# A minibinder against a Malvaceae leucine-rich repeat protein

This site posed a mixed chemical problem: a strand whose backbone offered hydrogen bonds lay beside a short helix and loops rich in nonpolar side chains. A partner had to satisfy the polar groups while covering the greasy ones. The target was a Malvaceae protein containing a plant-type leucine-rich repeat N-terminal domain, and the binder had 67 residues. Nothing was measured, and all structures and binding effects here are computed predictions.

Target sequence: MMAVLLLHFIVSFSSKTTDISTDRSTLLALKAHVVSDPRNFLTTNWPVDISICNWVGVTCESRNQRVIALNLFNLSLSGTIPPDMGNLSFLTWLNIGYNNFHDLLPVQLTNLYRLKFISMSDNNFHGEISSWVGYFPELQ

Starting binder: MIVKTKKGNLLIVKIKKDGENYIVYLKYIRKGPNALYIDLGNVKKTEEQVKKFLEKLEEFVKKLEKE

Modelled complex:
């Protein structure tokens, strides 16, 4: 009886932790791809010793503790956007506008089928965006 | 290019040559209960990438005009 109950708890808890761990790993990858943080925003507000749900600019949904919004608007950040960002599967809102992000616009962001808002304006991206055109109808 | 649908959806595309490359601006807004806001801003592209983008854009615009 006790062993079966413990196994159910372990499996359930592990599944939720794995989902949160995926979101955490993704945001840490994003932080690692930032090469300049002149306002010390990520350095100050994304400490490794607290929950990502308490990071400034990060909003989590309360039921599953998954990241649903990421707002890094107008922070003078420089760097690249890792493909790992496509793993934030619960994300509904993304604003990275008015920064100095460069290199390729990651096509993996089109995997985020819950997105309702995305702004990447006023950065220095390049590359292929044809997949984004096909993405619009599927979001309906 | 600006496309407005009967439902009030808005597509904005601007293309400007920039030396050997192009700057493509893409913004799409869908209103209503399934609202969607996409602003990719200015994205630098090669001529080949622009041609591929325009092919896909033409397909999408045809779908929008049916709405």

At the start, the binder's fourth strand paired with the target's backbone at Lys116, Ile118 and Met120, and again at Phe125 and Gly127. Its third strand and helix covered target Ile129, Val133 and Phe136. Each candidate was built from the best design so far, called the parent, and compared with it.

## The binder's helix and third strand

F53K sent predicted binding sharply downward. Phe53, on the binder's helix, had rested against target Ile129 and Val133, with a backbone hydrogen bond to Ser130. The lysine candidate could not be placed reliably on the target, plausibly because it brought a charge to a nonpolar patch. The parent stayed.

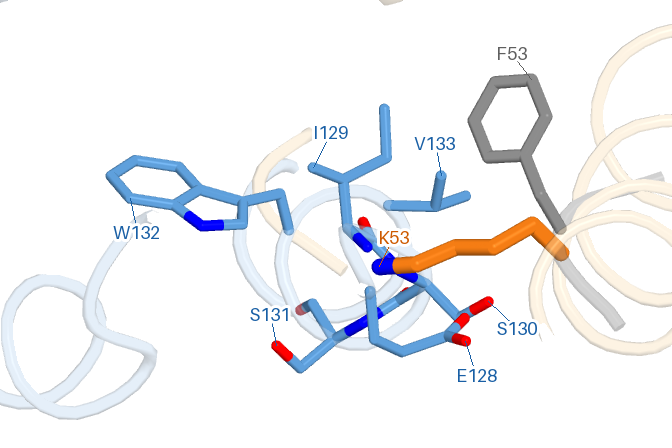
F53K laid onto the parent's pose near target Ile129, Ser130 and Val133, with the old side chain gray, the new one orange and target residues blue. Throughout, dashed lines are the polar contacts of just the one model drawn; the text counts only contacts that most of the models share.

The binder was changed by Y28K, and a large predicted impairment followed. Tyr28, on the third strand, had leaned on target Phe136. With lysine there, no dependable complex emerged, and the swap was dropped. A flexible, charged chain was probably a poor substitute for a ring against that aromatic side chain.

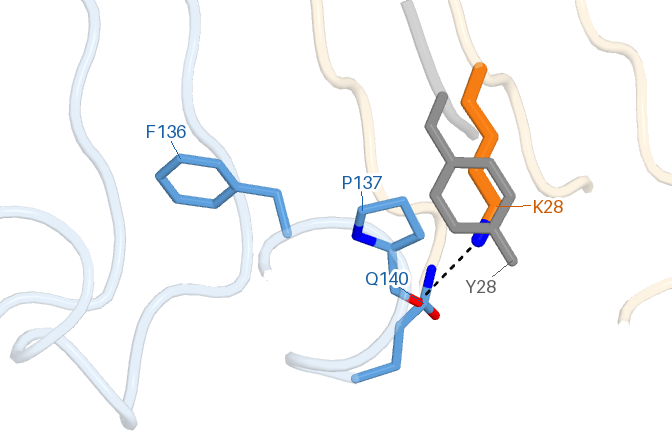
Y28K with target Phe136, Pro137 and Gln140.

Once the binder acquired K56A, the modelled complex was much more stable. Lys56, on the helix, had touched target Ser130 and Val133, whereas alanine kept only Ser130. Elsewhere, binder Asn34 gained contact with target Gln140, Ile38 lost target Tyr135, and Phe53 lost its hydrogen bond to Ser130. These shifts did not clearly explain the gain, though removing a long, charged chain beside Val133 may have eased the fit, and alanine suits helices. This candidate became the parent.

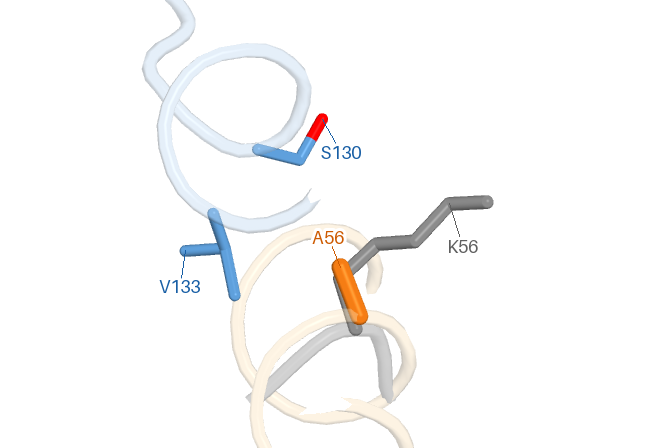
K56A beside target Ser130 and Val133.

## In and around the pairing strand

For A35P, predicted binding moved in neither direction. Ala35, in the loop before the binder's fourth strand, only grazed target Lys116, and proline did the same. The loop apparently tolerated a stiffer residue without profiting from it, and the parent was retained.

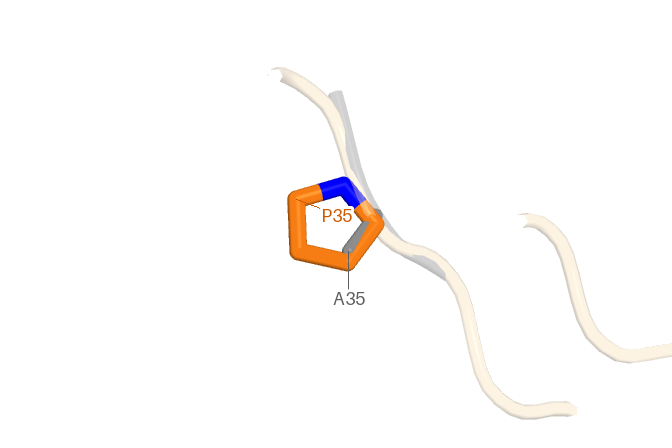
A35P in the binder, with no target residue close enough to be drawn.

D39E+L40I+K52R brought a severe impairment in predicted binding. Binder Asp39 had paired through its backbone with target Ile118 and Met120 and touched Ser119. Leu40 had nestled among target Leu105, Ile129 and Trp132, while Lys52, on the helix, met Glu128. Each swap kept its chemical class, yet no convincing bound arrangement remained. Isoleucine's branching near the backbone may have fitted the Leu40 pocket badly, but no swap was tested alone, and all were discarded.

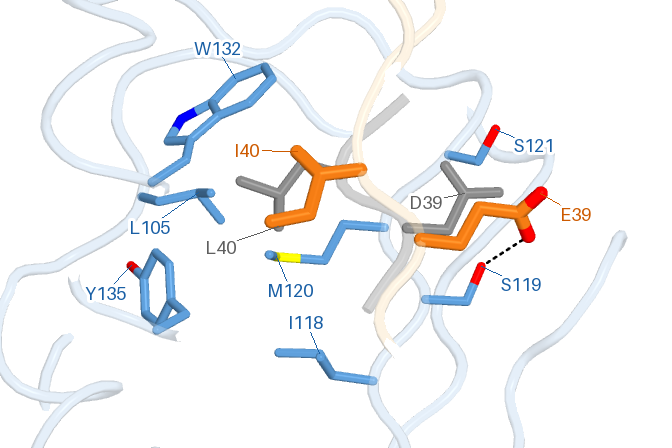
D39E and L40I near target Leu105, Ile118, Ser119, Met120 and Trp132.

With D39N+L40H+N42D, the complex was predicted to be far less stable. Besides altering the same pair of strand residues, this candidate put a charge at binder position 42, where asparagine had only brushed target Phe125. Its position on the target was uncertain, and it was set aside. A polar histidine in leucine's greasy pocket was a reasonable suspect, although the other swaps could have contributed.

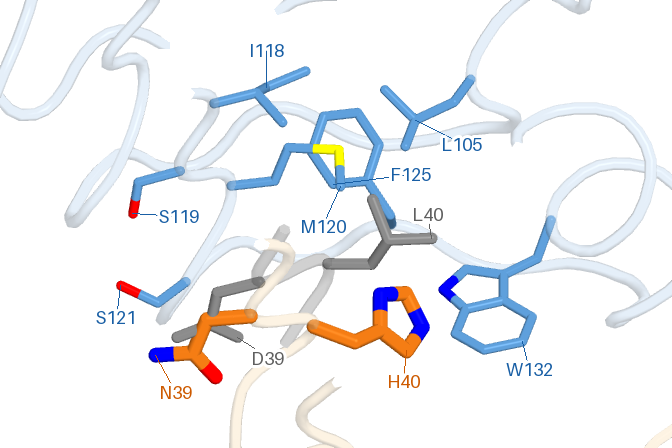
D39N and L40H near target Leu105, Ile118, Met120, Phe125 and Trp132.

Y37E+I38Y+Q49Y drove predicted binding steeply down. Binder Tyr37 had made backbone hydrogen bonds with target Lys116 and Ile118 while lying against Phe117. Ile38 had contacted target Ile118 and Phe136, and Gln49, on the helix, had met Gly127 and Glu128. No trustworthy pose was found, so the parent stood. Glutamate may have removed useful cover from Phe117, or tyrosine may have crowded the space at position 38, but the effects could not be separated.

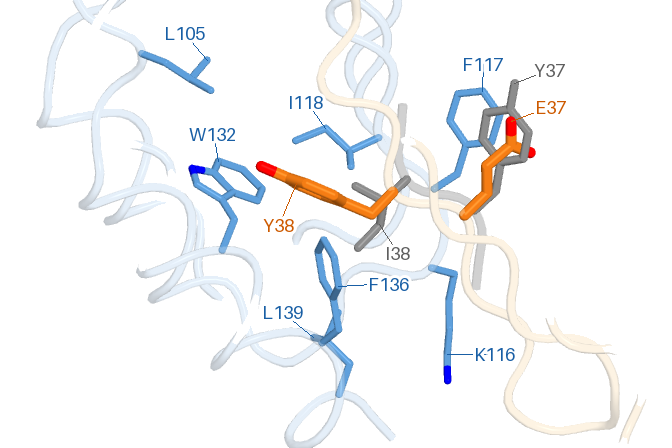
Y37E and I38Y laid onto the parent's pose near target Phe117, Ile118 and Phe136.

The swap G41K led to a major loss of predicted binding. Gly41, in the binder's fourth strand, had made only glancing contact with target Ser121, yet the lysine candidate had no well-defined placement and was dropped. Glycine takes little room and allows backbone angles that other residues resist, and either property might have mattered here.

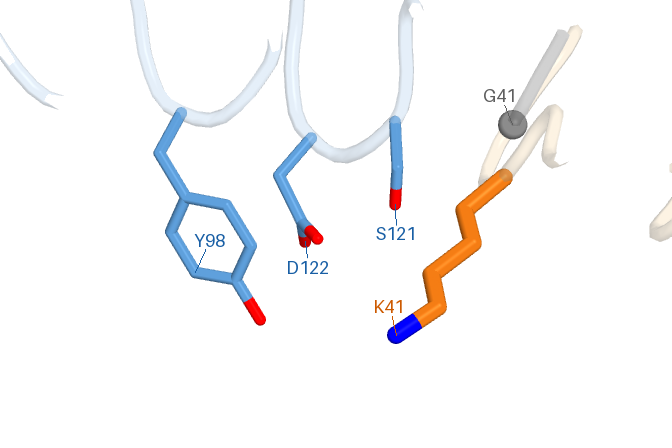
G41K with target Tyr98, Ser121 and Asp122.

When the binder carried L11I, the computed complex was much less stable. Position 11, on the second strand, had no steady contact with the target as either residue. The only interface change was a new contact between binder Ile38 and target Leu139, so the contacts did not explain the result. Leucine was kept.

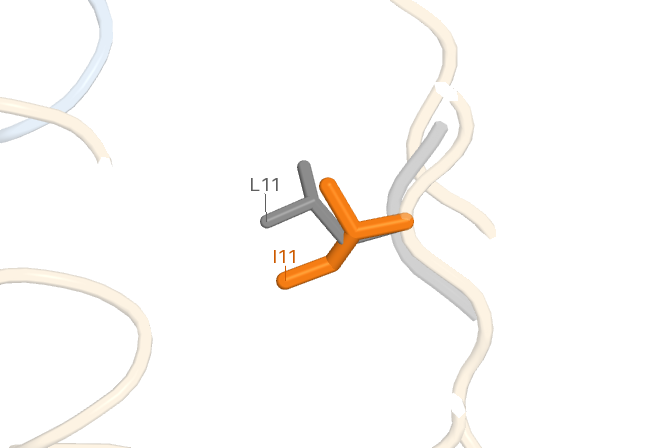
L11I in the binder, with no target residue near enough to be drawn.

## The flanks of the pairing strand

A35P+K45M+Q49E moved predicted binding upward. Pro35 again only skimmed target Lys116. Binder Lys45, in the fourth strand, had touched target Ile129 and hydrogen-bonded to the Gly127 backbone, and methionine kept just the Ile129 contact. Glu49 met Gly127 and Glu128 as glutamine had. An uncharged side chain may have suited Ile129 better. A35P alone had been neutral, which pointed toward the other swaps without distinguishing them. All three passed into the new parent.

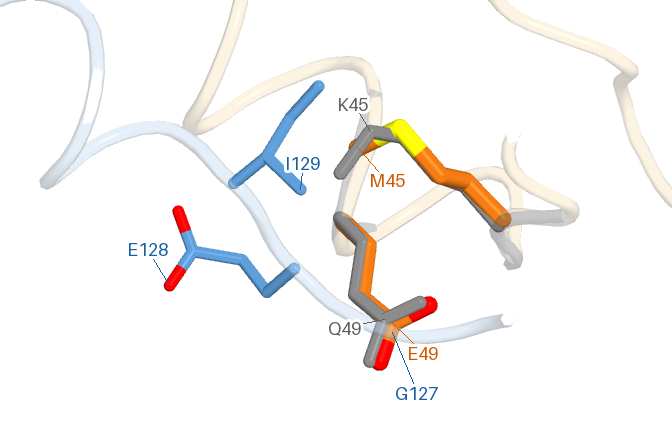
K45M and Q49E beside target Gly127, Glu128 and Ile129.

After L36R+D39S+F53L, predicted binding was heavily impaired. Binder Leu36 had lain against target Lys116 and Leu139, whereas arginine hydrogen-bonded to the Leu115 backbone and touched Tyr135. Ser39 preserved aspartate's backbone pairing and its Ser119 contact. Leu53 held target Ile129 but traded Val133 for Ser130, while binder Ala56 moved from Ser130 to Val133. Binder Leu57 also reached Val133, and Ile38 regained Tyr135. The new contacts evidently did not compensate, perhaps for the nonpolar fit lost at positions 36 and 53, though no single swap could be blamed. The parent was unchanged.

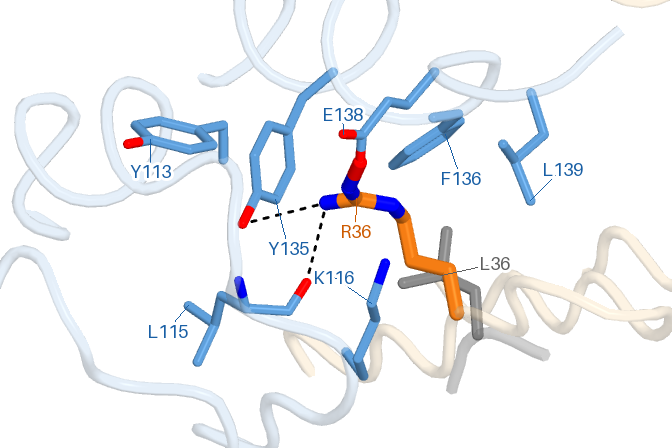
L36R near target Leu115, Lys116, Tyr135 and Leu139.

With N9S+E49T+E59K in the binder, the modelled complex became more stable. Position 9 on the second strand and position 59 on the helix had no steady target contact before or after. Thr49 gave up glutamate's contact with target Gly127 but stayed against Glu128. Removing a negative charge beside that acidic residue may have helped, as might the binder's more positive overall charge. Credit belonged to the set, which was carried forward as the parent.

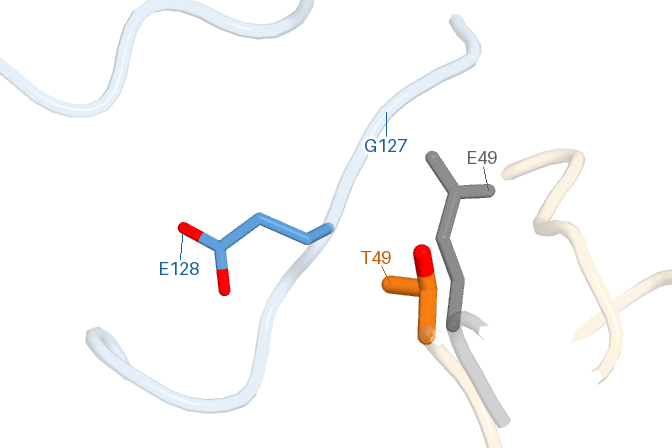
E49T beside target Gly127 and Glu128.

## The patch around target Phe136 and Pro137

For R30E, the direction of predicted binding was downward. Arg30, on the binder's third strand, had hydrogen-bonded to the backbone of target Phe136 and Leu139. Glutamate could not donate such bonds, and instead touched Pro137 and sat near the like charge of Glu138. Binder Thr5 and Lys7 picked up contacts with Glu138, including a hydrogen bond from Thr5, but Leu36 lost target Leu139 and Phe60 lost Pro137. The missing bonds and the repulsion probably outweighed the gains, and arginine stayed.

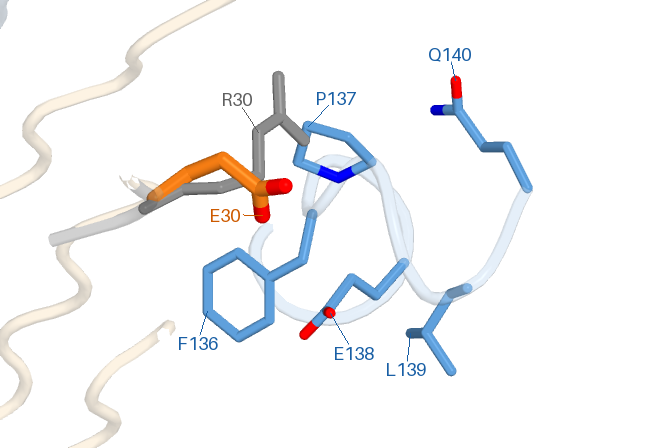
R30E with target Phe136, Pro137, Glu138 and Leu139.

F60V was followed by impaired binding in the prediction. Phe60, on the binder's helix, had spanned target Val133, Phe136 and Pro137, while valine reached only Val133. Being nonpolar was seemingly not enough without the ring's reach, and the swap was not kept.

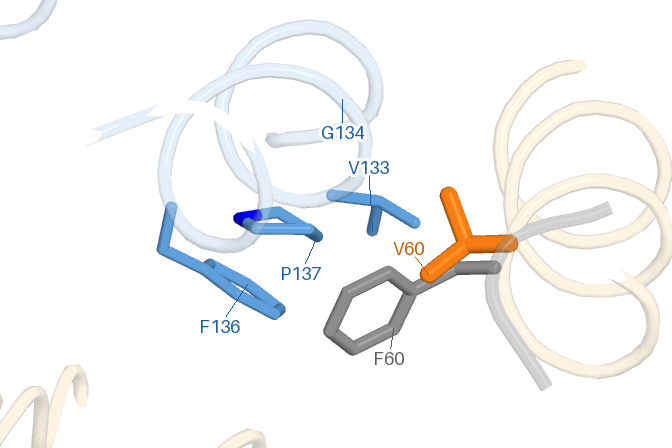
F60V near target Val133, Phe136 and Pro137.

Given Y28M, the complex was expected to be far less stable. Methionine kept tyrosine's contact with target Phe136 and added Trp132, and binder Ile38 gained Trp132 and Tyr135. However, binder Leu26 lost Phe136, and Arg30 lost its hydrogen bonds to the backbone of Phe136 and Leu139. Together with Y28K, this suggested that the rigid tyrosine held its neighbors in place in a way flexible chains did not. Tyrosine remained.

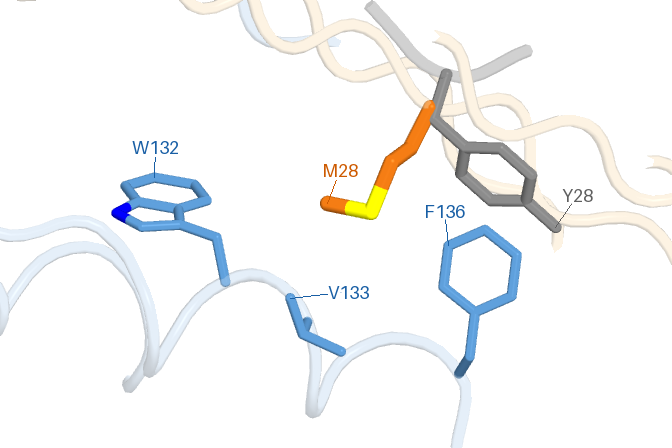
Y28M with target Trp132, Val133 and Phe136.

N42A+T49Y+K63R left predicted binding about level. Binder Ala42 brushed target Phe125 as lightly as asparagine had. Tyr49 added Gly127 to threonine's contact with Glu128, and Arg63, on the helix, settled against target Pro137, which lysine had scarcely reached. The added contacts brought no net benefit, so the parent stayed. Tolerance of tyrosine here hinted that Y37E+I38Y+Q49Y had suffered mainly from its strand swaps, although that parent differed.

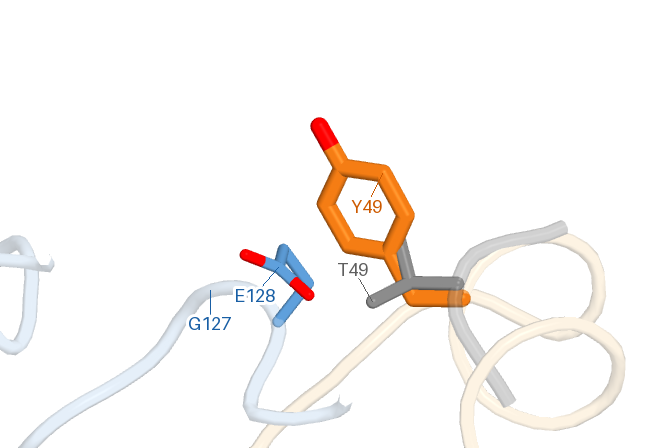
T49Y beside target Gly127 and Glu128.

## The interface as a whole

The best design overall was the N9S+E49T+E59K candidate, which differed from the start by N9S+A35P+K45M+Q49T+K56A+E59K. It was predicted to bind far better than the starting binder, and its interface was modelled with confidence.

Final binder: MIVKTKKGSLLIVKIKKDGENYIVYLKYIRKGPNPLYIDLGNVKMTEETVKKFLEALEKFVKKLEKE

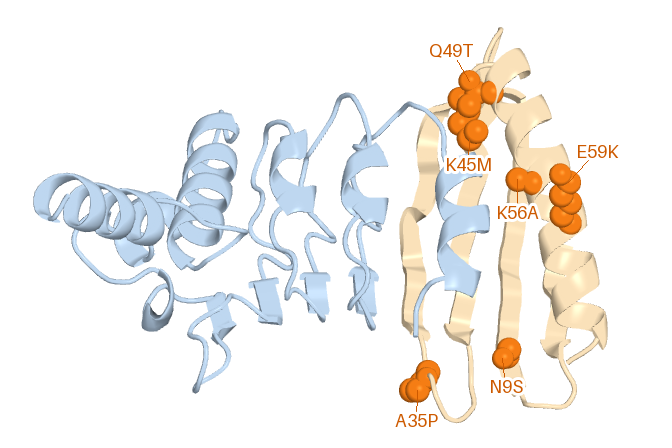
The whole final complex, with the target pale blue, the binder pale orange and side chains that differ from the start shown as orange spheres.

The predictions favored a binder that paired with the target's backbone through positions 37, 39 and 44 and covered the neighboring nonpolar surface with closely fitting side chains. Single swaps supported aromatic rings at binder Tyr28 against target Phe136, Phe53 against Ile129 and Val133, and Phe60 across Val133, Phe136 and Pro137. They also supported Arg30 as a donor to the target backbone, small alanine at 56, glycine at 41 and, for unexplained reasons, leucine at 11.

Binder Leu36, Tyr37, Ile38 and Leu40 supplied further nonpolar contact, but the case for keeping them rested on combined swaps, as did the preference for Met45 and Thr49. Leu26 and Val43 also covered target Ile129 and were never varied. Positions 35 and 49 appeared the most forgiving.

The predictions argued against lysine on the nonpolar patch, an acid at position 30 near target Glu138, and smaller or more flexible replacements for the rings at 28, 53 and 60. Extra contacts alone did not make a design better, and even chemically similar swaps could be costly.